The target was YigI, a medium/long-chain acyl-CoA thioesterase from a Dehalococcoidia bacterium, possibly represented here by a single domain. Its binding site comprised a helix, the strands on either side and nearby loops.

Target sequence: MQTLGAELGSVEPGAVEIKMPYRADLTQQHGFIHGGIVTSILDSACGYAAFSLSSAGTAISTVEYKVNFVSNAKGERLLARGEVVRPGGTVTVCKGDVISYDGGEEKLIATMLMTMMFLPNRPDLVD

The starting design was a 65-residue minibinder with two helices joined by a loop: SEKKFIKQLKELMQEFLDMVFDEIREVIEESGEDSEELFAKMQAIVNKYHKLLSEEKKKLIEENQ

The two are predicted to dock like this:
Amino acid sequence: MQTLGAELGSVEPGAVEIKMPYRADLTQQHGFIHGGIVTSILDSACGYAAFSLSSAGTAISTVEYKVNFVSNAKGERLLARGEVVRPGGTVTVCKGDVISYDGGEEKLIATMLMTMMFLPNRPDLVD
Amino acid sequence: SEKKFIKQLKELMQEFLDMVFDEIREVIEESGEDSEELFAKMQAIVNKYHKLLSEEKKKLIEENQ
Repeated sequence: MQTLGAELGSVEPGAVEIKMPYRADLTQQHGFIHGGIVTSILDSACGYAAFSLSSAGTAISTVEYKVNFVSNAKGERLLARGEVVRPGGTVTVCKGDVISYDGGEEKLIATMLMTMMFLPNRPDLVD
Repeated sequence: SEKKFIKQLKELMQEFLDMVFDEIREVIEESGEDSEELFAKMQAIVNKYHKLLSEEKKKLIEENQ
């Protein structure tokens, strides 16, 4: 099954990278990658970073985040990096960035600060 | 070892990442437009798979004990 091309880069305890090549089918009418996709790879990178530290039997749920789009998303590929800023027993804070690469030049596209909660494993909490 | 567990966890994360973005591609094809509604659908997809990934990690840990 062909995906959007999102692939994990490095995976370390508390730090996860996601790579995404440019795809024309992911762009809006102006040729820029959809902001929702940029946010989705950020959310995933941060969530997986927190998940890499979670104990057995805990679910992870996003409490809130703030994303700032500082440039249009274009280039040859995107790199999202999420890392845990403050590990906690119940609440974990992560930060993330998305960088675009175009001809060897790096450009910051978006930043995120995310708060996640570790919950007892409760499948019924899925919305 | 912990190195082996991290490798297994990365493989599981990749499987879920593939499913997340498969669904995201589908909602983009259905909507066709950048909108708050589409953004909300994408957020819901990502959060759904975060919760499901946690359950699969639990199974992986139990199977490796």

All structures and binding outcomes here are computed predictions, with no affinity measurements behind them. Every mutation was made in the binder, and each candidate was built on and compared with the running best, initially the starting design.

The first candidate was p.Leu17Phe + p.Ile28Glu + p.Asp34Glu + p.Lys57Glu. In helix 1, Leu17 nestled among target Ala6, Leu8, Ile18 and Tyr48, and Ile28 met target Ile37. Loop residue Asp34 hydrogen-bonded to target His34, and Lys57 in helix 2 to target Phe51 and Ser54. The combination was predicted to impair binding severely, leaving no reliable pose. Charge beside the nonpolar target Ile37 may have contributed, but no mutation was isolated.

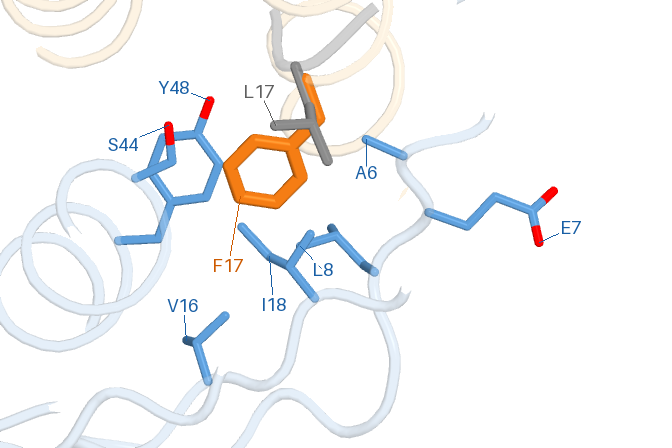
Here p.Leu17Phe is overlaid on the earlier pose near target Leu8, Ile18 and Tyr48, with the old side chain gray, the new one orange and target residues blue. Here and below, any dashes link polar atoms that lie close in one sampled model; the text follows the consensus of the predictions, so the two can differ.

Next, p.Leu38Ile altered a helix 2 residue resting against target His34. Predicted binding was essentially unchanged. Isoleucine kept the contact, suggesting that either nonpolar shape suited this spot.

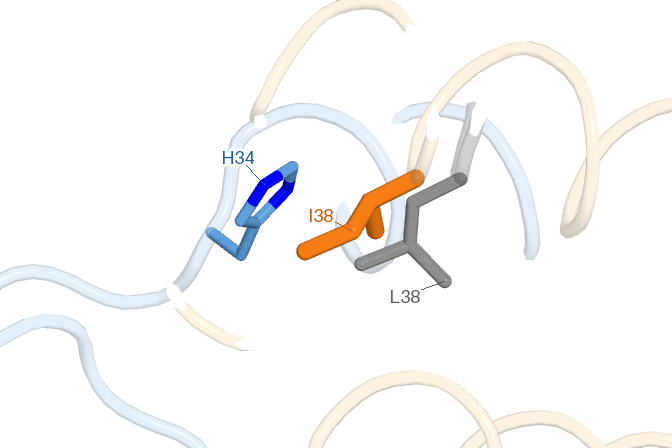
The p.Leu38Ile mutation is shown beside target His34.

In p.Leu9Gly + p.Gln14Asn + p.Asp34Val + p.Lys51Arg, the original Leu9 touched target Ser52, and Gln14 hydrogen-bonded to the backbone of target Ala6 and Leu8. Asp34 met target Gln28 and His34, while Lys51 grazed the target's C-terminus. This candidate was predicted to impair binding greatly, and its placement became uncertain. Glycine may have loosened helix 1, and asparagine may have been too short to reach the target backbone.

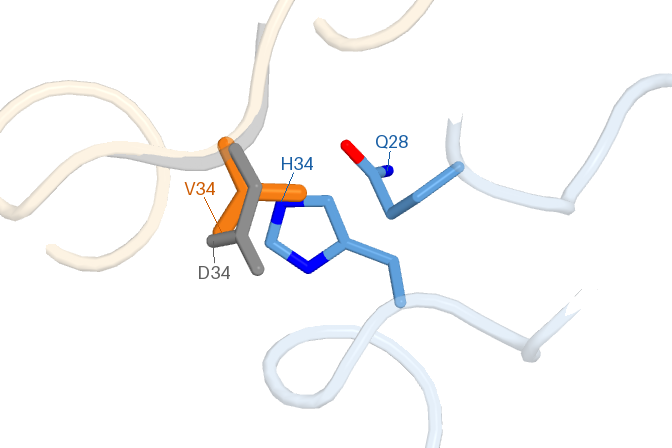
An overlay on the earlier pose places p.Asp34Val near target Gln28 and His34.

The mutation p.Lys57Phe replaced the lysine that hydrogen-bonded to target Ser54 and the backbone of target Phe51. It made no appreciable difference to predicted binding. The ring lay against target Phe51, Ser54 and Gly57, so added packing perhaps offset the lost hydrogen bonds.

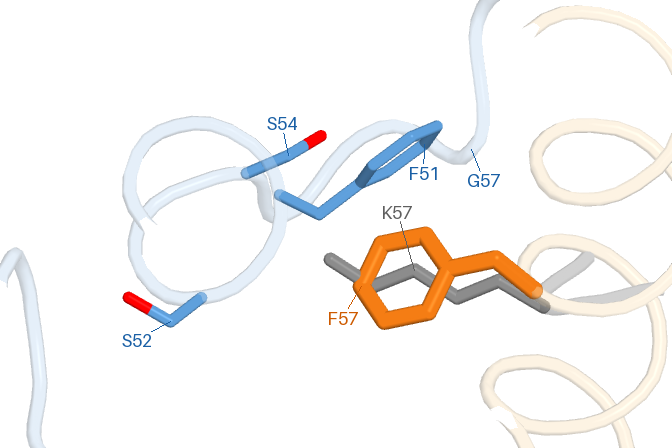
Target Phe51, Ser52, Ser54 and Gly57 accompany p.Lys57Phe.

Binder Val46, midway along helix 2, sat against target Ser40 and Asp43. The candidate p.Val46Leu was predicted to impair binding. Leucine kept both partners, but binder Met42 lost target His34 and Ile37, and binder Phe21 lost target Met20. The longer side chain probably nudged its neighbours out of place.

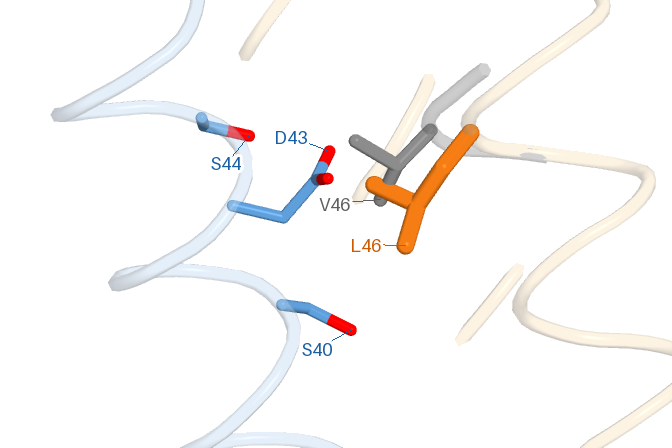
The p.Val46Leu mutation appears with target Ser40, Asp43 and Ser44.

Then came p.Ile6Phe + p.Lys10Met + p.Asp34Ser + p.Ser54Asp. Ile6 had no persistent partner, Lys10 lay along target Leu8 and Val11 and hydrogen-bonded to the target Gly9 backbone, and Asp34 held target His34. Binder Ser54 hydrogen-bonded to the target Ile60 backbone. Modelled binding stayed about level. Phe6 reached target Val11 and Pro13, and Asp54 kept the backbone bond, but Met10 retained only target Val11 and Ser34 disengaged. Gains and losses may have cancelled.

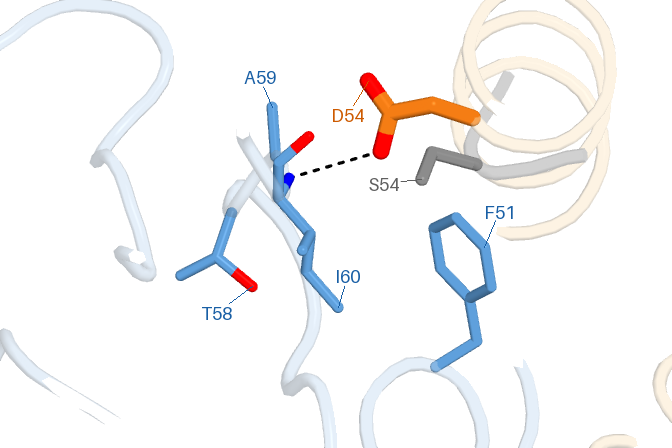
This view shows p.Ser54Asp with target Phe51, Ala59 and Ile60.

On its own, p.Asp34Glu lengthened the loop residue touching target Gln28 and His34. It was predicted neither to improve nor to impair binding. Glutamate still touched target His34 but without the hydrogen bond, which therefore seemed dispensable.

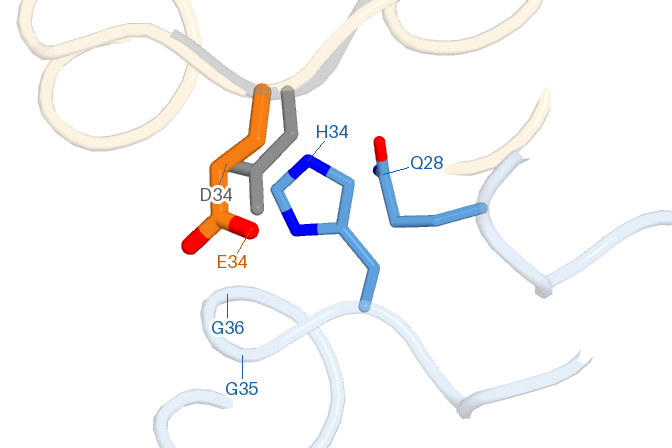
The p.Asp34Glu mutation is drawn near target Gln28 and His34.

With p.Val46Asn, the valine facing target Ser40 and Asp43 became polar. The prediction was that this would impair binding. Asparagine hydrogen-bonded to target Ser40 but lost target Asp43, while binder Phe21 lost target Ser40 and binder His50 lost target Tyr48. As with leucine, the surrounding packing suffered, suggesting that valine's compact shape mattered more than an extra hydrogen bond.

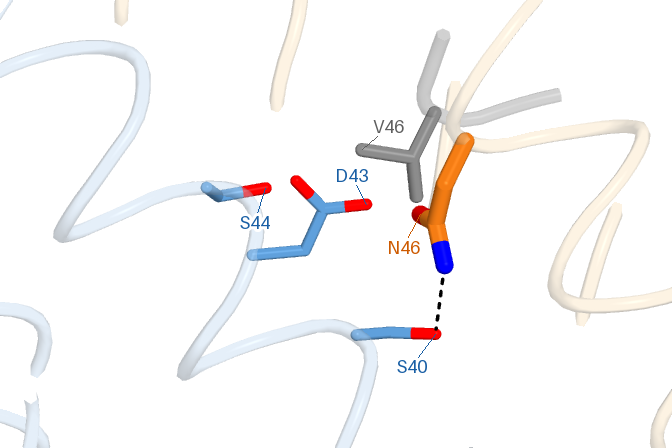
Target Ser40, Asp43 and Ser44 are shown with p.Val46Asn.

The candidate p.Leu17Lys changed the leucine surrounded by target Ala6, Glu7, Leu8, Ile18 and Tyr48. This alone was predicted to impair binding drastically, and no dependable complex emerged. Burying a charge in this largely hydrophobic pocket would cost it its water of solvation, the likely explanation.

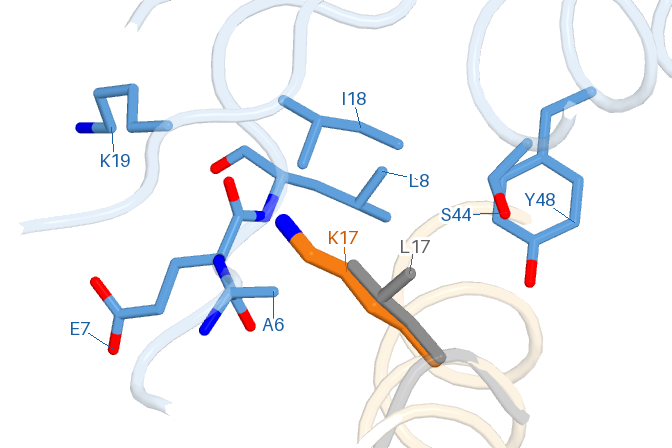
Superimposed on the earlier pose, p.Leu17Lys appears among target Leu8, Ile18 and Tyr48.

In helix 2, p.Lys51Asn shortened a side chain that only brushed target Val126 and Asp127. Predicted binding held steady. Asparagine skimmed target Ile60 instead, consistent with a peripheral position.

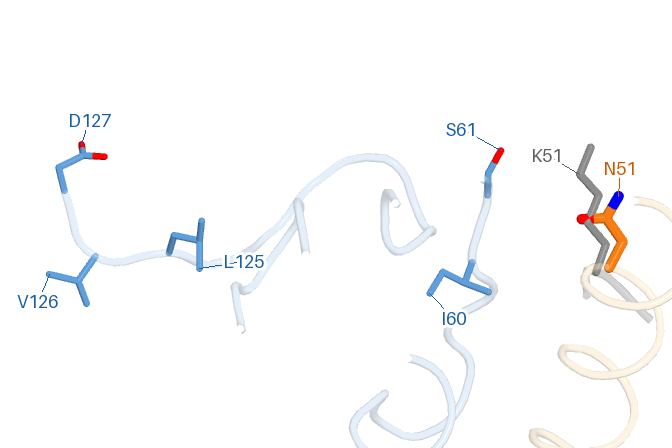
The p.Lys51Asn mutation is seen with target Ile60, Val126 and Asp127.

Binder Leu53 leaned on the rings of target Tyr48 and Phe51. Enlarging it through p.Leu53Tyr left modelled binding much as before. Tyrosine kept both partners while neighbouring contacts shifted, so there was apparently room for a ring but no net reward.

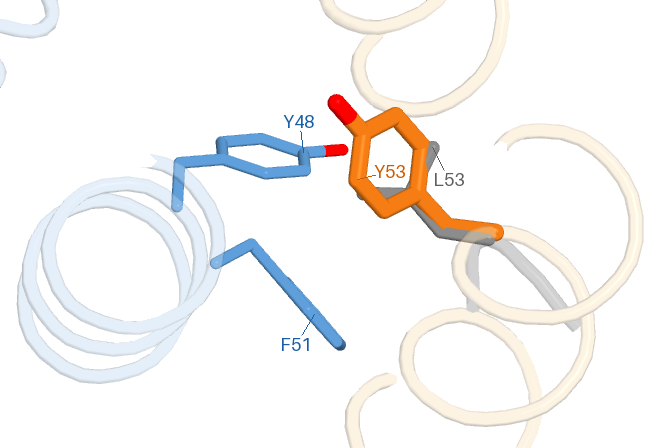
Target Tyr48 and Phe51 are drawn beside p.Leu53Tyr.

The mutation p.Phe16Trp enlarged a helix 1 residue in only glancing contact with target Tyr48. It was predicted to impair binding. Tryptophan engaged the target no further, while binder Met13 lost target Ser52 and binder Asp34 lost its hydrogen bond. Other candidates tolerated each of those losses, so the contacts did not explain the result.

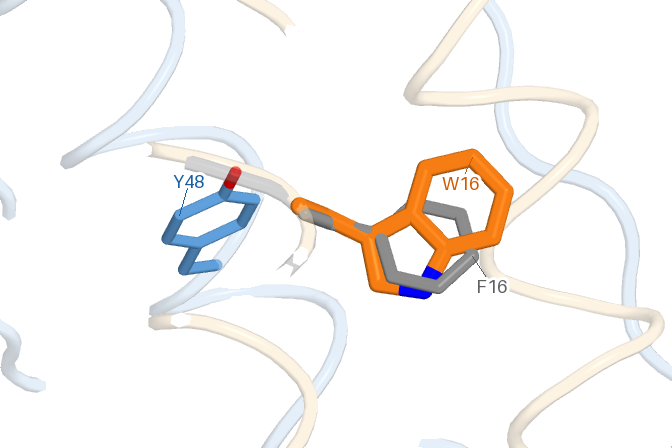
The p.Phe16Trp mutation is shown near target Tyr48.

Next was p.Asp18Asn + p.Glu33Ala + p.Lys48Pro + p.Ser54Ala. Asp18 brushed target Ala6, Glu33 brushed target Gln28 and His34, Lys48 had no lasting partner, and binder Ser54 hydrogen-bonded to the target Ile60 backbone. Together they were predicted to impair binding sharply. Ala54 traded that bond for contact with target Phe51, and binder His50 lost packing against target Asp43. Proline, which lacks a backbone NH, plausibly distorted helix 2, though it was not tested alone.

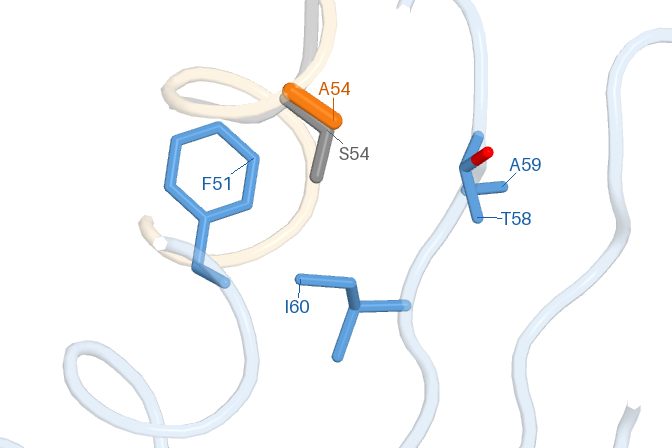
Here p.Ser54Ala appears with target Phe51, Ala59 and Ile60.

Toward the end of helix 2, p.Lys58Gln replaced a lysine touching target Gly57. This was predicted to improve binding, and the candidate became the running best. Glutamine settled against target Thr58, and binder His50 gained target Ile60, although binder Lys57 gave up its bonds to target Ser54. A neutral amide, able to donate and accept hydrogen bonds, probably suited the exposed backbone of this target loop.

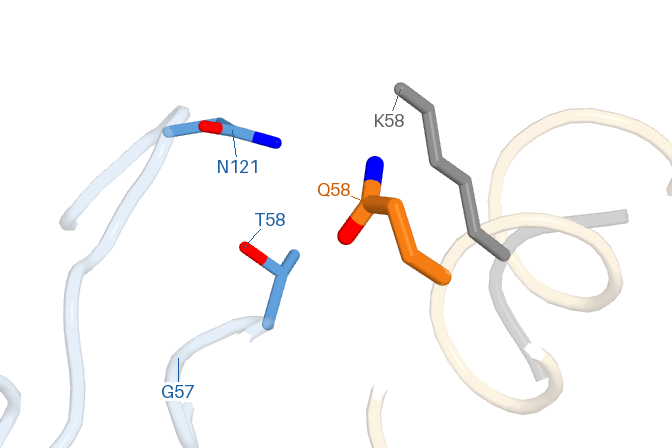
The p.Lys58Gln mutation is drawn with target Gly57, Thr58 and Asn121.

Onto that design went p.Glu26Tyr + p.Gln43Lys + p.Asn47Trp + p.Lys57Tyr. Glu26 had no regular partner, Gln43 hydrogen-bonded to target Tyr65, Asn47 grazed target Val63, and Lys57 bonded to the backbone of target Phe51 and Leu53. The set was predicted to improve binding and was carried forward as the running best. Trp47 covered target Ile60, Thr62 and Val63, and Tyr57 lay against target Phe51 and Ser52, hydrogen-bonding to their backbone. Lys43 touched target Tyr65 without a hydrogen bond, and Tyr26 stayed clear. Covering the strand with a broad ring may have helped, but credit could not be divided.

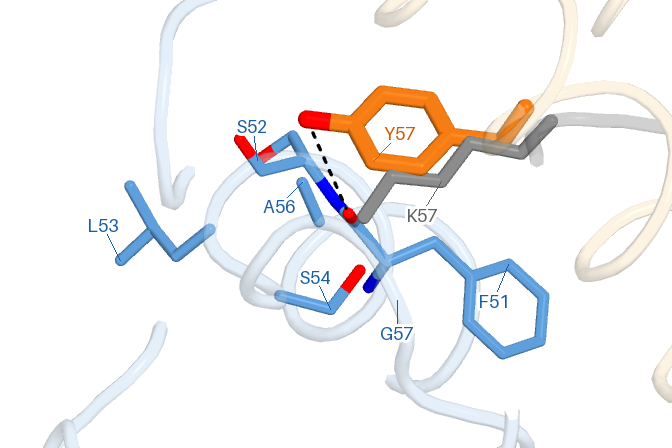
This close-up shows p.Lys57Tyr near target Phe51, Ser52 and Leu53.

The candidate p.Ser35Asp added charge at a loop position with no sustained target contact. Binding was predicted to remain about the same. Aspartate likewise found no partner, presumably staying in solvent.

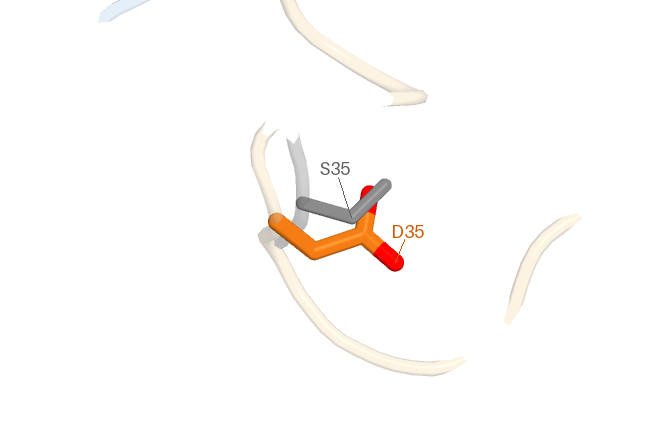
The p.Ser35Asp mutation is shown with no target residue near enough to draw.

In p.Leu17Phe + p.Phe21Leu + p.Glu29Pro + p.Ser54Leu, the original Leu17 filled its pocket by target Tyr48, and Phe21 spanned target Ala6, Met20, Ile37, Ser40 and Ile41. Glu29 was unengaged, and binder Ser54 touched target Phe51 and Ile60. The changes were predicted to impair binding. Phe17 stayed in the pocket but lost target Leu8 and the hydrogen bond to target Tyr48. Leu54 gained contacts, whereas Leu21 reached only target Leu4. Vacating the Phe21 patch was a plausible cause, as was proline in helix 1.

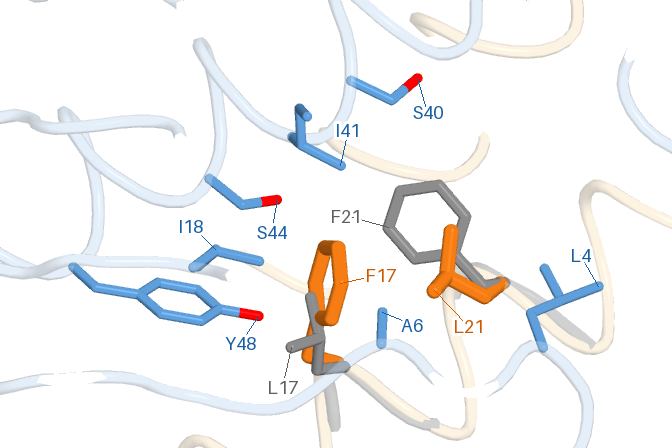
Both p.Leu17Phe and p.Phe21Leu appear with target Ala6, Ile18, Ile41 and Tyr48.

Helix 2 then received p.Lys43His + p.Val46Ala + p.Ser54Lys + p.Gln58Phe. Lys43 touched target Tyr65, Val46 met target Ser40 and Asp43, and binder Ser54 met target Phe51 and Ile60. Gln58 hydrogen-bonded to the backbone of target Ser55, Gly57 and Thr58. This candidate was predicted to impair binding heavily. His43 and Lys54 formed new hydrogen bonds, but Ala46 and Phe58 scarcely reached the target. Losing valine's fit and glutamine's bonds may have outweighed those gains.

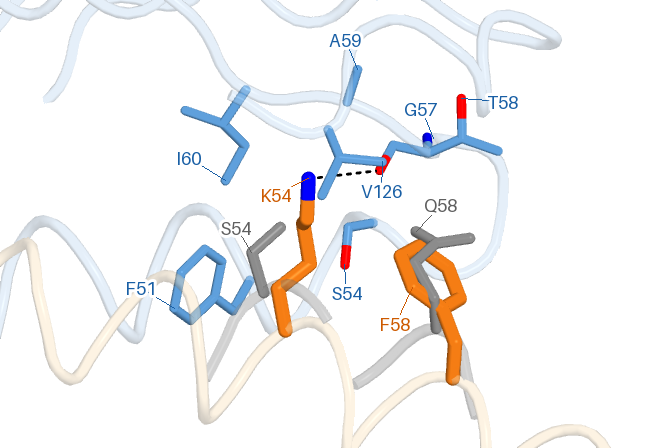
The mutations p.Gln58Phe and p.Ser54Lys are shown near target Ser54, Thr58 and Ile60.

Another candidate combined p.Lys10Gly + p.Leu17Pro + p.Asp18Asn + p.Val46Thr. Lys10 lay along target Leu8 and Val11, Leu17 occupied its pocket, Asp18 skimmed target Ala6, and Val46 faced target Ser40 and Asp43. These were predicted to impair binding profoundly, with no trustworthy pose remaining. Glycine and proline likely destabilized helix 1 while stripping away its contacts.

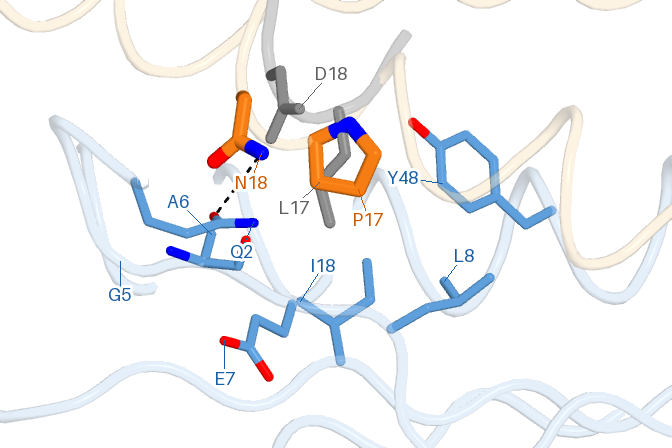
Laid over the earlier pose, p.Leu17Pro and p.Asp18Asn appear near target Ala6, Leu8 and Tyr48.

The overall best design carried p.Glu26Tyr + p.Gln43Lys + p.Asn47Trp + p.Lys57Tyr + p.Lys58Gln. Together these were predicted to improve binding greatly over the start, with a confidently modelled interface.

Final sequence: SEKKFIKQLKELMQEFLDMVFDEIRYVIEESGEDSEELFAKMKAIVWKYHKLLSEEYQKLIEENQ

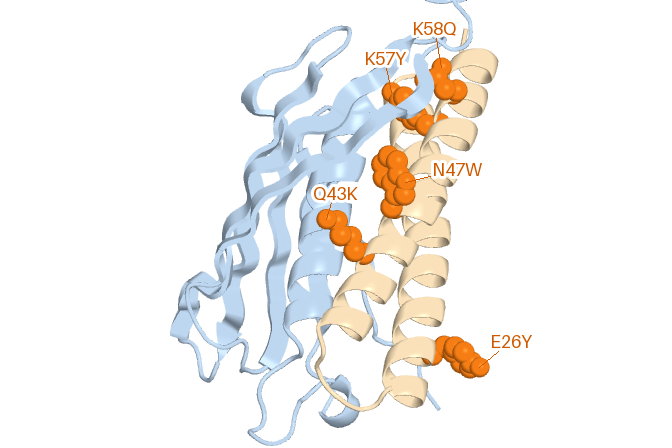
The whole final complex is shown with the target pale blue, the binder pale orange and the mutated side chains as orange spheres.

For this target, the predictions favored a hydrophobic core in helix 1: binder Leu17 between target Leu8, Ile18 and Tyr48 and, less certainly, an aromatic at binder position 21 over target Met20 and Ile41. Binder Lys10 and Gln14 flanked it with hydrogen bonds to the target backbone. In helix 2, they favored compact Val46 against target Ser40 and Asp43, and a neutral amide at position 58 beside the target loop, with binder His50 and Leu53 covering target Tyr48 and Phe51. Aromatics at binder positions 47 and 57 were favored only as part of a group, and phenylalanine alone at 57 brought no gain. Binder positions 34, 35, 38, 51 and 53 tolerated some substitution. The predictions argued against charge at binder position 17, longer or polar side chains at 46, tryptophan at 16 and, judging only from combined mutations, proline or glycine within the helices.